The target is bacterial leucine--tRNA ligase.

Target sequence: MKRLIHQSIKKVGEDIEKMRFNTAVSQLMILVNEMEKEEEIPVDDFKILVLLLSPFAPHMAEELWQMLGNKKTITYEPWPKYDESLLKEEEIELVVQVNGKVRDKIKVLADITEDEAKSKALESEKIQKWLDGRAPKKVIYIKGKLVSVVV

Starting binder sequence: QKYRLRKLLRYIKFLLKFLARALESYSDNDEFFIDTKFRRIDDDRAELILEVKDKNGKVLKKARLEMN

Structure prediction before any mutation:
């Protein structure tokens, strides 16, 4: 959630500046959907959402701002600042082997789960060609390094 | 109160869906704007009224959400 908020501050601000309102709204929807998944929504995170929303719905944002206990109008609030170190998604390269031989390399997020890594490796068109319609007997994931498919 | 934030989030989601639809439907008309009214009715109820208007103030589309 923290990383997504910082990414949204930057992206929504840039999209508004360049009049890319459809992509700004899409980013806000992503943020809202992830906030809904939280068991508890921090008030400070919700205040940031209201600030990002304010250019699109100034009357609604003002009402929400006051309901959160703020005494001054939202129009005096600066655009939120973000931490640049939180903007980057770390990617790694996984080697994909079929019967011990490297057949593909895929880029994935560094925190990818085992199940996701196996699924992405099997979705590769190059890997599917090397499998030639055969079902894998075994799929082995070595964290941060490789996926090995045995046929 | 923490559960109220989750209810307020649903109003925001309704607005964002309305905005996305309006941008898709009226993007060829550079002359539309979105008017929003959000107000608390009482401690348990709120109302959100959304309108797409043209440059003359004519309402092209309207939506309303009330939650208890």
């Amino acid at each position: 959630m923290k990383r997504l908020i910082h990414q949204s501050i930057k992206k929504v601000g840039e999209d508004i500046e360049k009049m890319r309102f459809n992509t700004a709204v899409s980013q806000l929807m992503i943020l809202v959907n992830e906030m809904e998944k939280e068991e508890e929504i921090p008030v400070d995170d919700f205040k940031i959402l209201v600030l990002l929303l304010s250019p699109f719905a100034p009357h609604m944002a003002e009402e929400l701002w006051q309901m959160l206990g703020n005494k001054k109008t939202i129009t005096y609030e600066p655009w939120p600042k973000y931490d640049e170190s939180l903007l980057k998604e770390e990617e790694i390269e996984l080697v994909v082997q079929v019967n011990g031989k490297v057949r593909d390399k895929i880029k994935v997020l560094a925190d990818i789960t085992e199940d996701e890594a196996k699924s992405k490796a099997l979705e590769s068109e190059k890997i599917q060609k090397w499998l030639d319609g055969r079902a894998p007997k075994k799929v082995i994931y070595i964290k941060g390094k490789l996926v090995s498919v045995v046929v | 109160q923490k559960y109220r934030l989750r209810k307020l989030l649903r109003y925001i989601k309704f607005l964002l869906k309305f905005l996305a639809r309006a941008l898709e439907s009226y993007s060829d008309n550079d002359e539309f704007f979105i008017d929003t009214k959000f107000r608390r009715i009482d401690d348990d109820r709120a109302e959100l009224i959304l309108e797409v208007k043209d440059k003359n103030g004519k309402v092209l589309k309207k939506a309303r959400l009330e939650m208890n």

Nothing here is measured in an assay; all structures and effects on binding are a model's predictions.

What does L15F do to the starting design, our current lead? The binder's helical Leu15 rests against the target's Leu53 and Met60.

Prediction: The computed effect is neutral, and the edit is not kept. Phe15 adds target Phe56 and Ala57 to its contacts, but binder Leu16 loses target Val32, and binder Thr36 loses Ala57. The gains and losses may cancel.

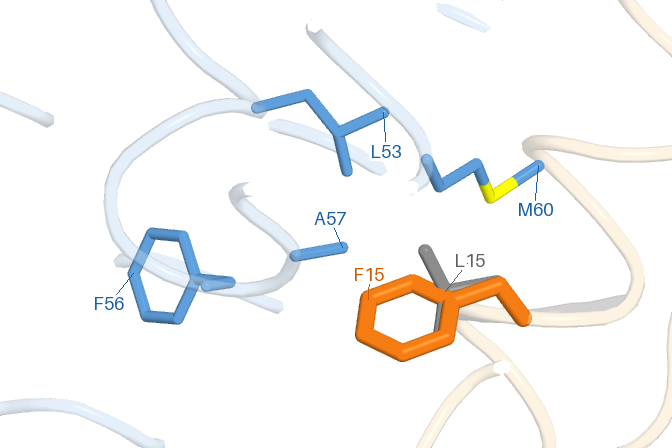
L15F beside target Leu53, Phe56, Ala57 and Met60, with the old side chain gray, the new one orange and target residues blue. The close-ups each come from a single predicted structure, whose polar contacts are dashed; a bond that most other predictions lack is treated as absent in the text.

How does the helix respond to L9P+R10F+L16F+L23A? Leu9 contacts target Val32, Met35, Glu36 and Phe46, while Arg10 grazes Glu36. Leu16 meets target Leu28, Met29 and Val32, and Leu23 meets target Phe21, Asn22 and Val25.

Prediction: Predicted affinity decreases sharply, so the current lead stays. Phe16 reaches target Val25 and Leu53, but Pro9 retains only Glu36, and Ala23 hardly reaches Asn22. Lost hydrophobic packing and a proline within the helix are plausible causes, though this trial separates neither.

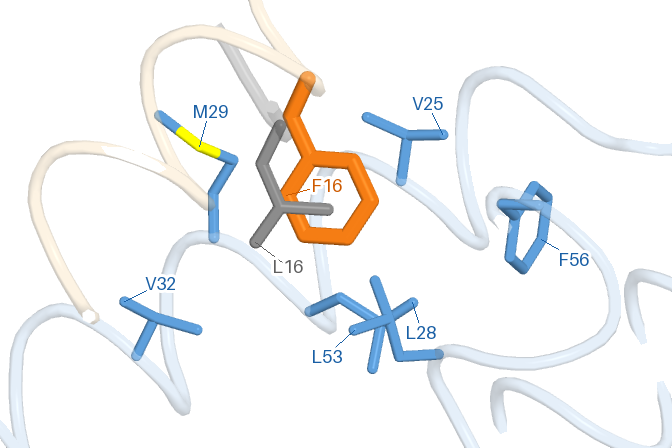
L16F among target Val25, Leu28, Met29, Val32 and Leu53.

What follows from R6V+L8F+L16Y+L48V? Binder Arg6 hydrogen-bonds to the target backbone at Glu36, Glu38 and Glu39, and Leu8 lies against target Phe46, Leu64 and Met67. Leu16 covers target Leu28, Met29 and Val32, while Leu48, on the second strand, touches target Met60.

Prediction: The set is computed to be highly unfavorable and is dropped. The binder cannot be placed reliably, so there are no contacts to explain the result.

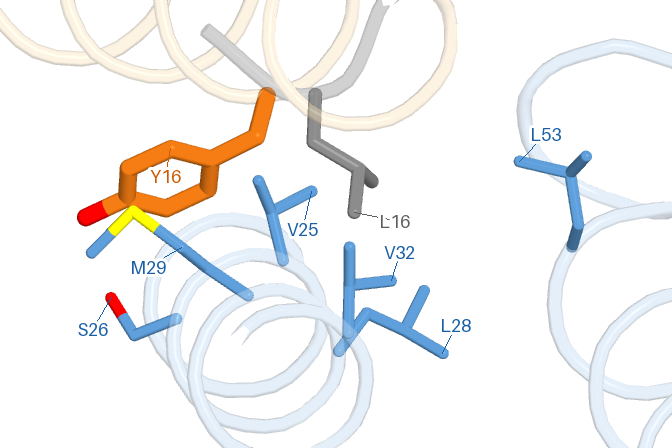
L16Y with target Val25, Leu28, Met29 and Val32.

What about a proline near the start of the helix, L5P? The binder's Leu5 sits against target Val43 and Phe46.

Prediction: Predicted affinity is about unchanged, and leucine stays. Pro5 meets target Ile41 and Phe46, and binder Gln1 and Tyr3 gain backbone hydrogen bonds to target Val43 and Ile41, respectively. These may compensate for the hydrogen bonds that binder Arg6 loses.

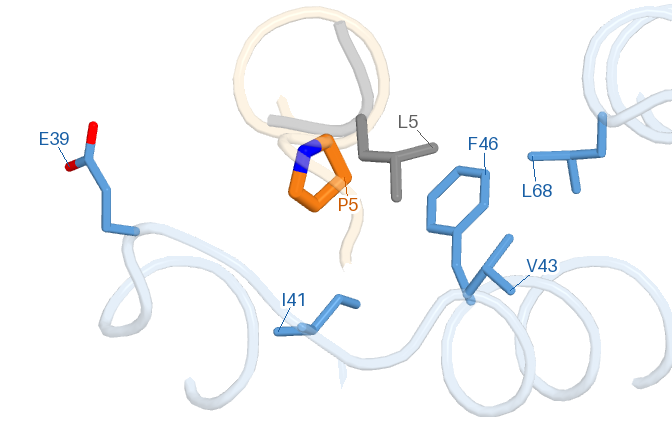
L5P near target Ile41, Val43 and Phe46.

Where does L8K+L9V+K13M+L16F take the design? Binder Leu8 and Leu9 share target Phe46, and Leu9 and Leu16 share target Val32. Lys13 makes a hydrogen bond to target Asn33 and a salt bridge to Glu36.

Prediction: The variant is far inferior by the score and is discarded. Met13 offers packing without those polar bonds, although binder Arg10 now pairs with Glu36. Lys8 puts a charge among hydrophobic neighbors, and binder Phe38 loses target Met60 and Leu64. Any of these changes could contribute.

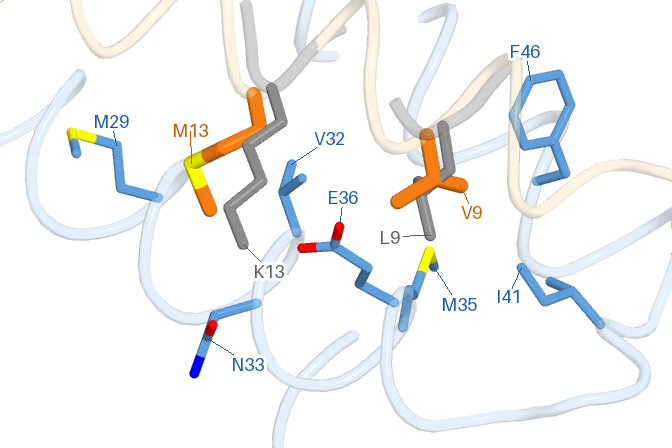
L9V+K13M facing target Val32, Asn33, Met35, Glu36 and Phe46.

Does it matter which positive residue pairs with the target's Asn33 and Glu36? K13R replaces the binder's Lys13 with arginine.

Prediction: The two are roughly level by the score, so lysine remains. Arg13 preserves the hydrogen bond and salt bridge and also touches target Met29. Either long, positive side chain seems to serve.

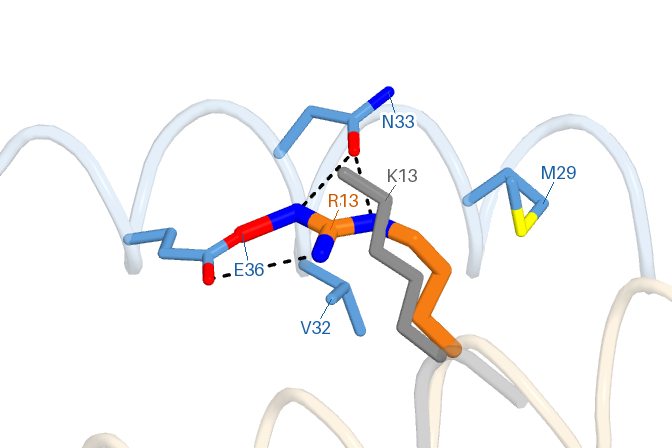
K13R alongside target Met29, Val32, Asn33 and Glu36.

What happens with L5V, which shortens the binder side chain lying on target Val43 and Phe46?

Prediction: The predicted effect is negligible, and the current lead stands. Val5 keeps Phe46 and trades Val43 for target Ile41, while binder Leu8 loses target Met67. Position 5 appears to tolerate smaller nonpolar residues.

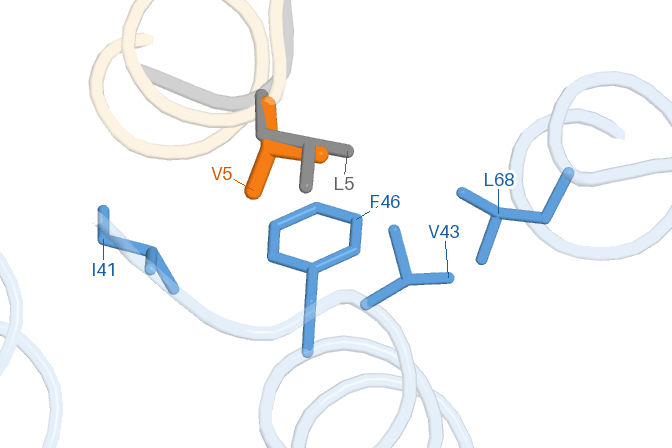
L5V with target Ile41, Val43, Phe46 and Leu68.

And L23Y, toward the far end of the helix? The binder's Leu23 leans on target Phe21, Asn22 and Val25.

Prediction: Predicted affinity increases, and this variant becomes the current lead. Tyr23 has the same partners, and binder Leu15 gains contact with target Ala57. An aromatic ring with a polar tip may suit this mixed aromatic and polar patch, though the contacts alone do not establish why.

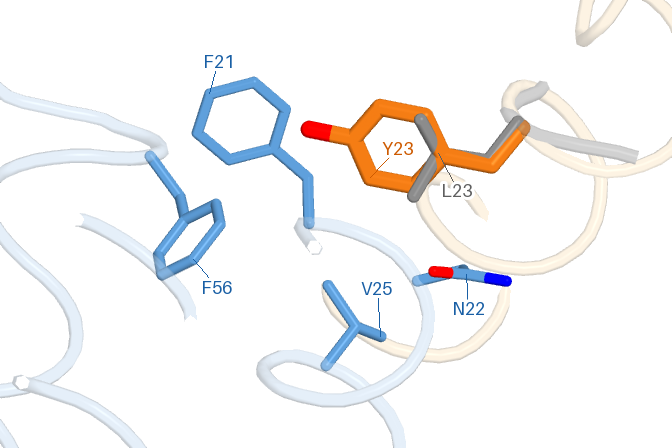
L23Y next to target Phe21, Asn22 and Val25.

How does Q1F+I12V+K13Q+F38H compare with that design? Binder Gln1 brushes target Met67, Ile12 nestles among target Phe46, Leu49, Leu53 and Leu64, and Lys13 bonds to target Asn33 and Glu36. Phe38, on the first strand, covers target Met60, Glu63 and Leu64.

Prediction: The predicted effect is strongly negative, and no edit is kept. Val12 holds only Leu53, His38 holds only Glu63, and Gln13 exchanges the salt bridge for a hydrogen bond. Thinner hydrophobic packing probably matters, but the edits cannot be judged separately.

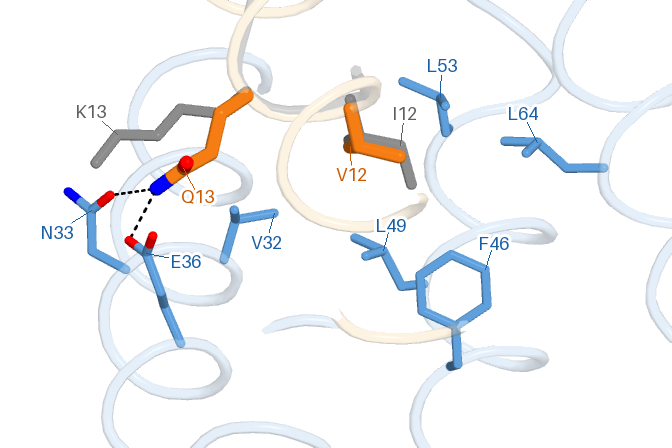
I12V+K13Q amid target Asn33, Glu36, Phe46, Leu49, Leu53 and Leu64.

What does a ring do on the second strand? L48F replaces the binder leucine that touches target Met60.

Prediction: The edit is computed to be unfavorable, so Leu48 stays. Phe48 still meets Met60, but binder Phe38 loses both Met60 and target Leu64. The larger side chain likely crowds its neighbor out of position.

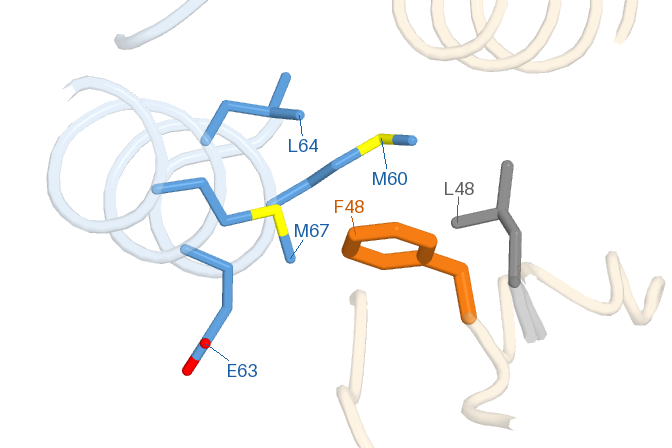
L48F near target Met60, Glu63, Leu64 and Met67.

What does a ring do on the first strand, with I34F? Binder Ile34 only skims target Phe56.

Prediction: Predicted affinity hardly moves, and the edit is left behind. Phe34 finds no lasting contact with the target, suggesting that this position lies at the margin of the interface.

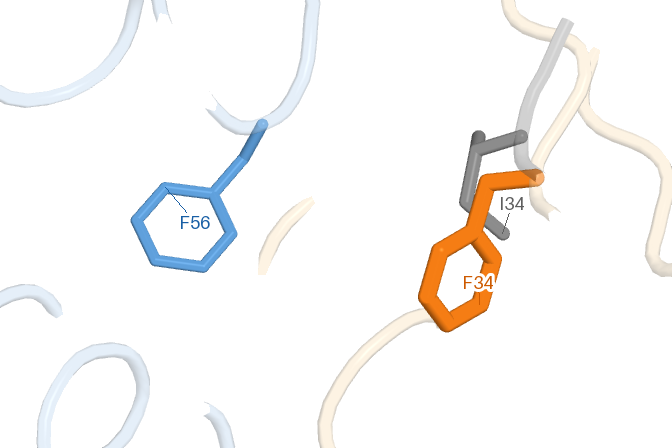
I34F shown with target Phe56.

How does L5F+I12T+K13R+L15I fare? Binder Leu5 contacts target Ile41, Val43 and Phe46, while Ile12 occupies the patch around target Leu49. Lys13 bonds to target Asn33 and Glu36, and Leu15 meets target Leu53, Ala57 and Met60.

Prediction: This design is inferior by the score and is set aside. Phe5 adds target Leu68 and Arg13 keeps the polar bonds, but Thr12 touches only target Val32, and Ile15 only Met60. Binder Arg6 also loses its hydrogen bonds to the target backbone. A small polar residue at the hydrophobic center may be part of the cost.

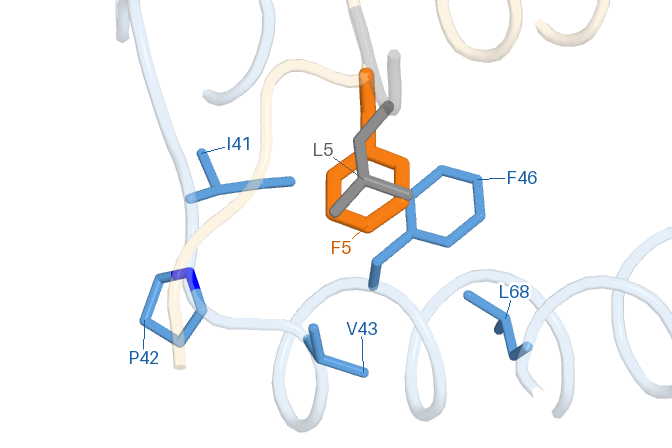
L5F among target Ile41, Val43, Phe46 and Leu68.

What comes of L8Y+R10H+L16K+K17M? Binder Leu8 touches target Phe46, Leu64 and Met67, and Arg10 just reaches target Glu36. Leu16 lies across target Val25, Leu28, Met29 and Val32, sharing Met29 with binder Lys17.

Prediction: There is a large decrease in predicted affinity, and the current lead is retained. No dependable bound arrangement emerges, so contacts offer no explanation. Lysine at position 16 would face a nonpolar surface, which makes it a suspect on chemical grounds only.

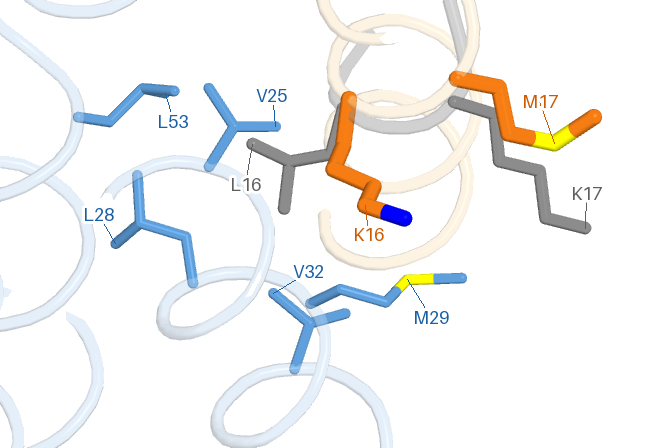
L16K+K17M beside target Val25, Leu28, Met29 and Val32.

What if the phenylalanine at position 15 returns in company, as Q1N+L15F+A20E+K37R? Binder Leu15 contacts target Leu53, Ala57 and Met60. Gln1, Ala20 and Lys37 make only glancing contact with target Met67, Val25 and His59, respectively.

Prediction: The combination is computed to be neutral and is not adopted. Phe15 again gains target Phe56 as binder Leu16 loses target Val32. Glu20 only grazes the target, and Asn1 and Arg37 have no stable partners there, which may explain why so little changes.

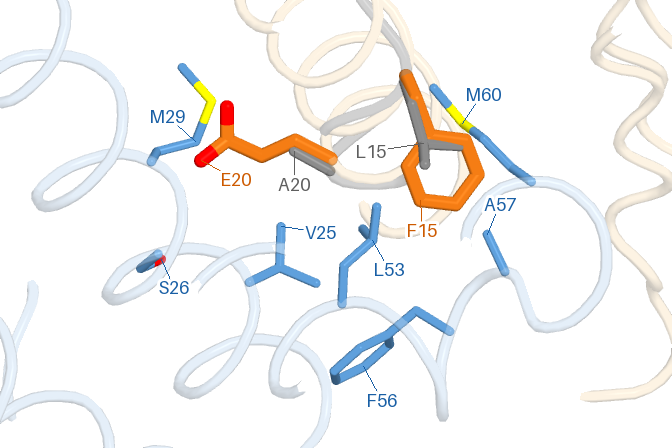
L15F+A20E with target Val25, Ser26, Leu53, Phe56 and Met60.

Which way does Q1S+K2N+L19F+T36A go? In the current lead, Gln1 brushes target Met67, Lys2 has no consistent target contact, and Leu19 rests on target Val25 and Phe56. Thr36, on the first strand, touches target Ala57 and hydrogen-bonds to the backbone of Met60.

Prediction: The predicted effect is positive, and all four edits enter the current lead. Asn2 lies against target Glu40 and Ile41 and hydrogen-bonds to the Ile41 backbone. Phe19 keeps Val25 and Phe56, while Ser1 and Ala36 make little or no contact. The new hydrogen bond and the broader aromatic surface are plausible contributors, but neither is tested alone.

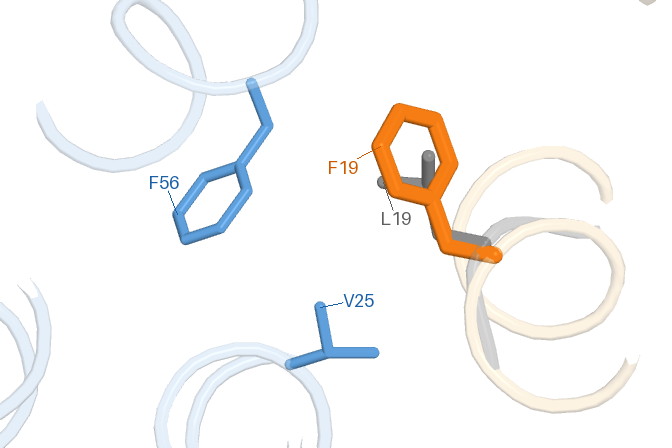
L19F alongside target Val25 and Phe56.

How does L15F behave in this new setting? Binder Leu15 now makes only faint contact with target Leu53, Ala57 and Met60.

Prediction: The score puts the variant about even with the current lead, which stays. Phe15 engages those residues and target Phe56, but binder Tyr23 loses target Val25. Once more, packing gained here seems to be offset elsewhere on the helix.

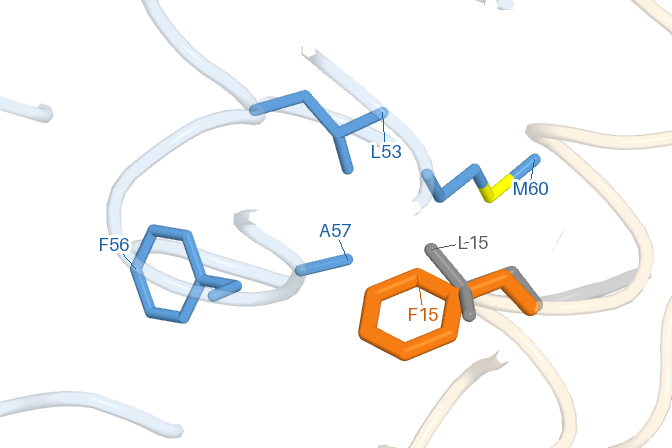
L15F facing target Leu53, Phe56, Ala57 and Met60.

What is the effect of R10D+F19Y+R40K+L48K? Binder Arg10 and Arg40 lightly touch target Glu36 and Met67, respectively. Phe19 sits on target Val25 and Phe56, and Leu48 on target Met60.

Prediction: These edits are computed to be very unfavorable and are rejected. Tyr19 keeps the same partners, but Asp10 brings a negative charge close to the negative Glu36. Lys48 forms a salt bridge with target Glu63, yet binder Phe38 loses Met60 and target Leu64, and binder Tyr23 loses Val25. Repulsion and disturbed packing may together outweigh the new charge pair.

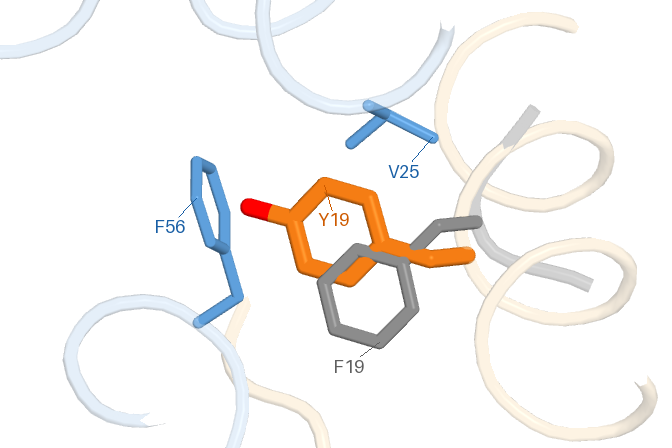
F19Y next to target Val25 and Phe56.

The best design overall carries Q1S+K2N+L19F+L23Y+T36A. It is superior to the starting binder by the score, and its interface is predicted with confidence.

Final binder sequence: SNYRLRKLLRYIKFLLKFFARAYESYSDNDEFFIDAKFRRIDDDRAELILEVKDKNGKVLKKARLEMN

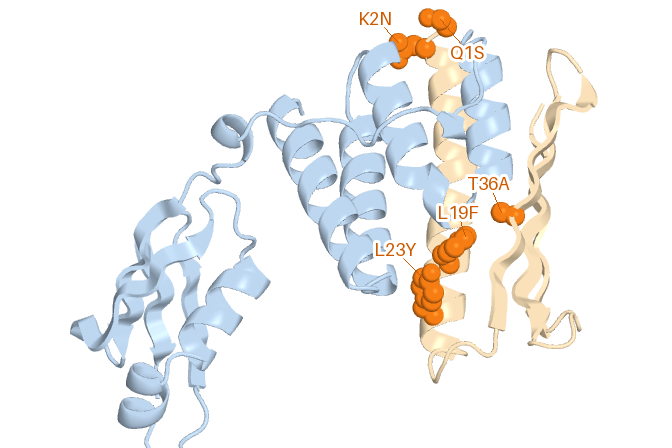
The final complex, with the target pale blue, the binder pale orange and the side chains that differ from the start as orange spheres.

So what does this target want from a binder? The predictions favor a helix with a hydrophobic face, on which Leu8, Leu9, Ile12 and Leu16 cover the target surface around Val32, Phe46, Leu53 and Leu64. Farther along, they favor an aromatic tyrosine at binder position 23, the one gain traced to a single edit. Phe19, against target Phe56, belongs to a favorable group of edits. From the binder's strands, Phe38 and the smaller Leu48 share target Met60.

Polar contacts border this face in the favored design. Binder Asn2 and Arg6 hydrogen-bond to the target backbone between Glu36 and Ile41, and a positive residue at position 13, lysine or arginine, pairs with target Asn33 and Glu36. Binder position 5 accepts valine or proline, and positions 15 and 34 accept phenylalanine, without predicted gain.

The predictions argue against phenylalanine at binder position 48 and, more broadly, against edits that pull Phe38 from its partners. With less certainty, because the evidence comes from combined edits, they also disfavor proline at position 9, smaller or polar residues at 12, charges at 8, 16 or 48, aromatic rings at 16, and an acid at 10 beside target Glu36. They favor added contacts only where the existing packing largely survives.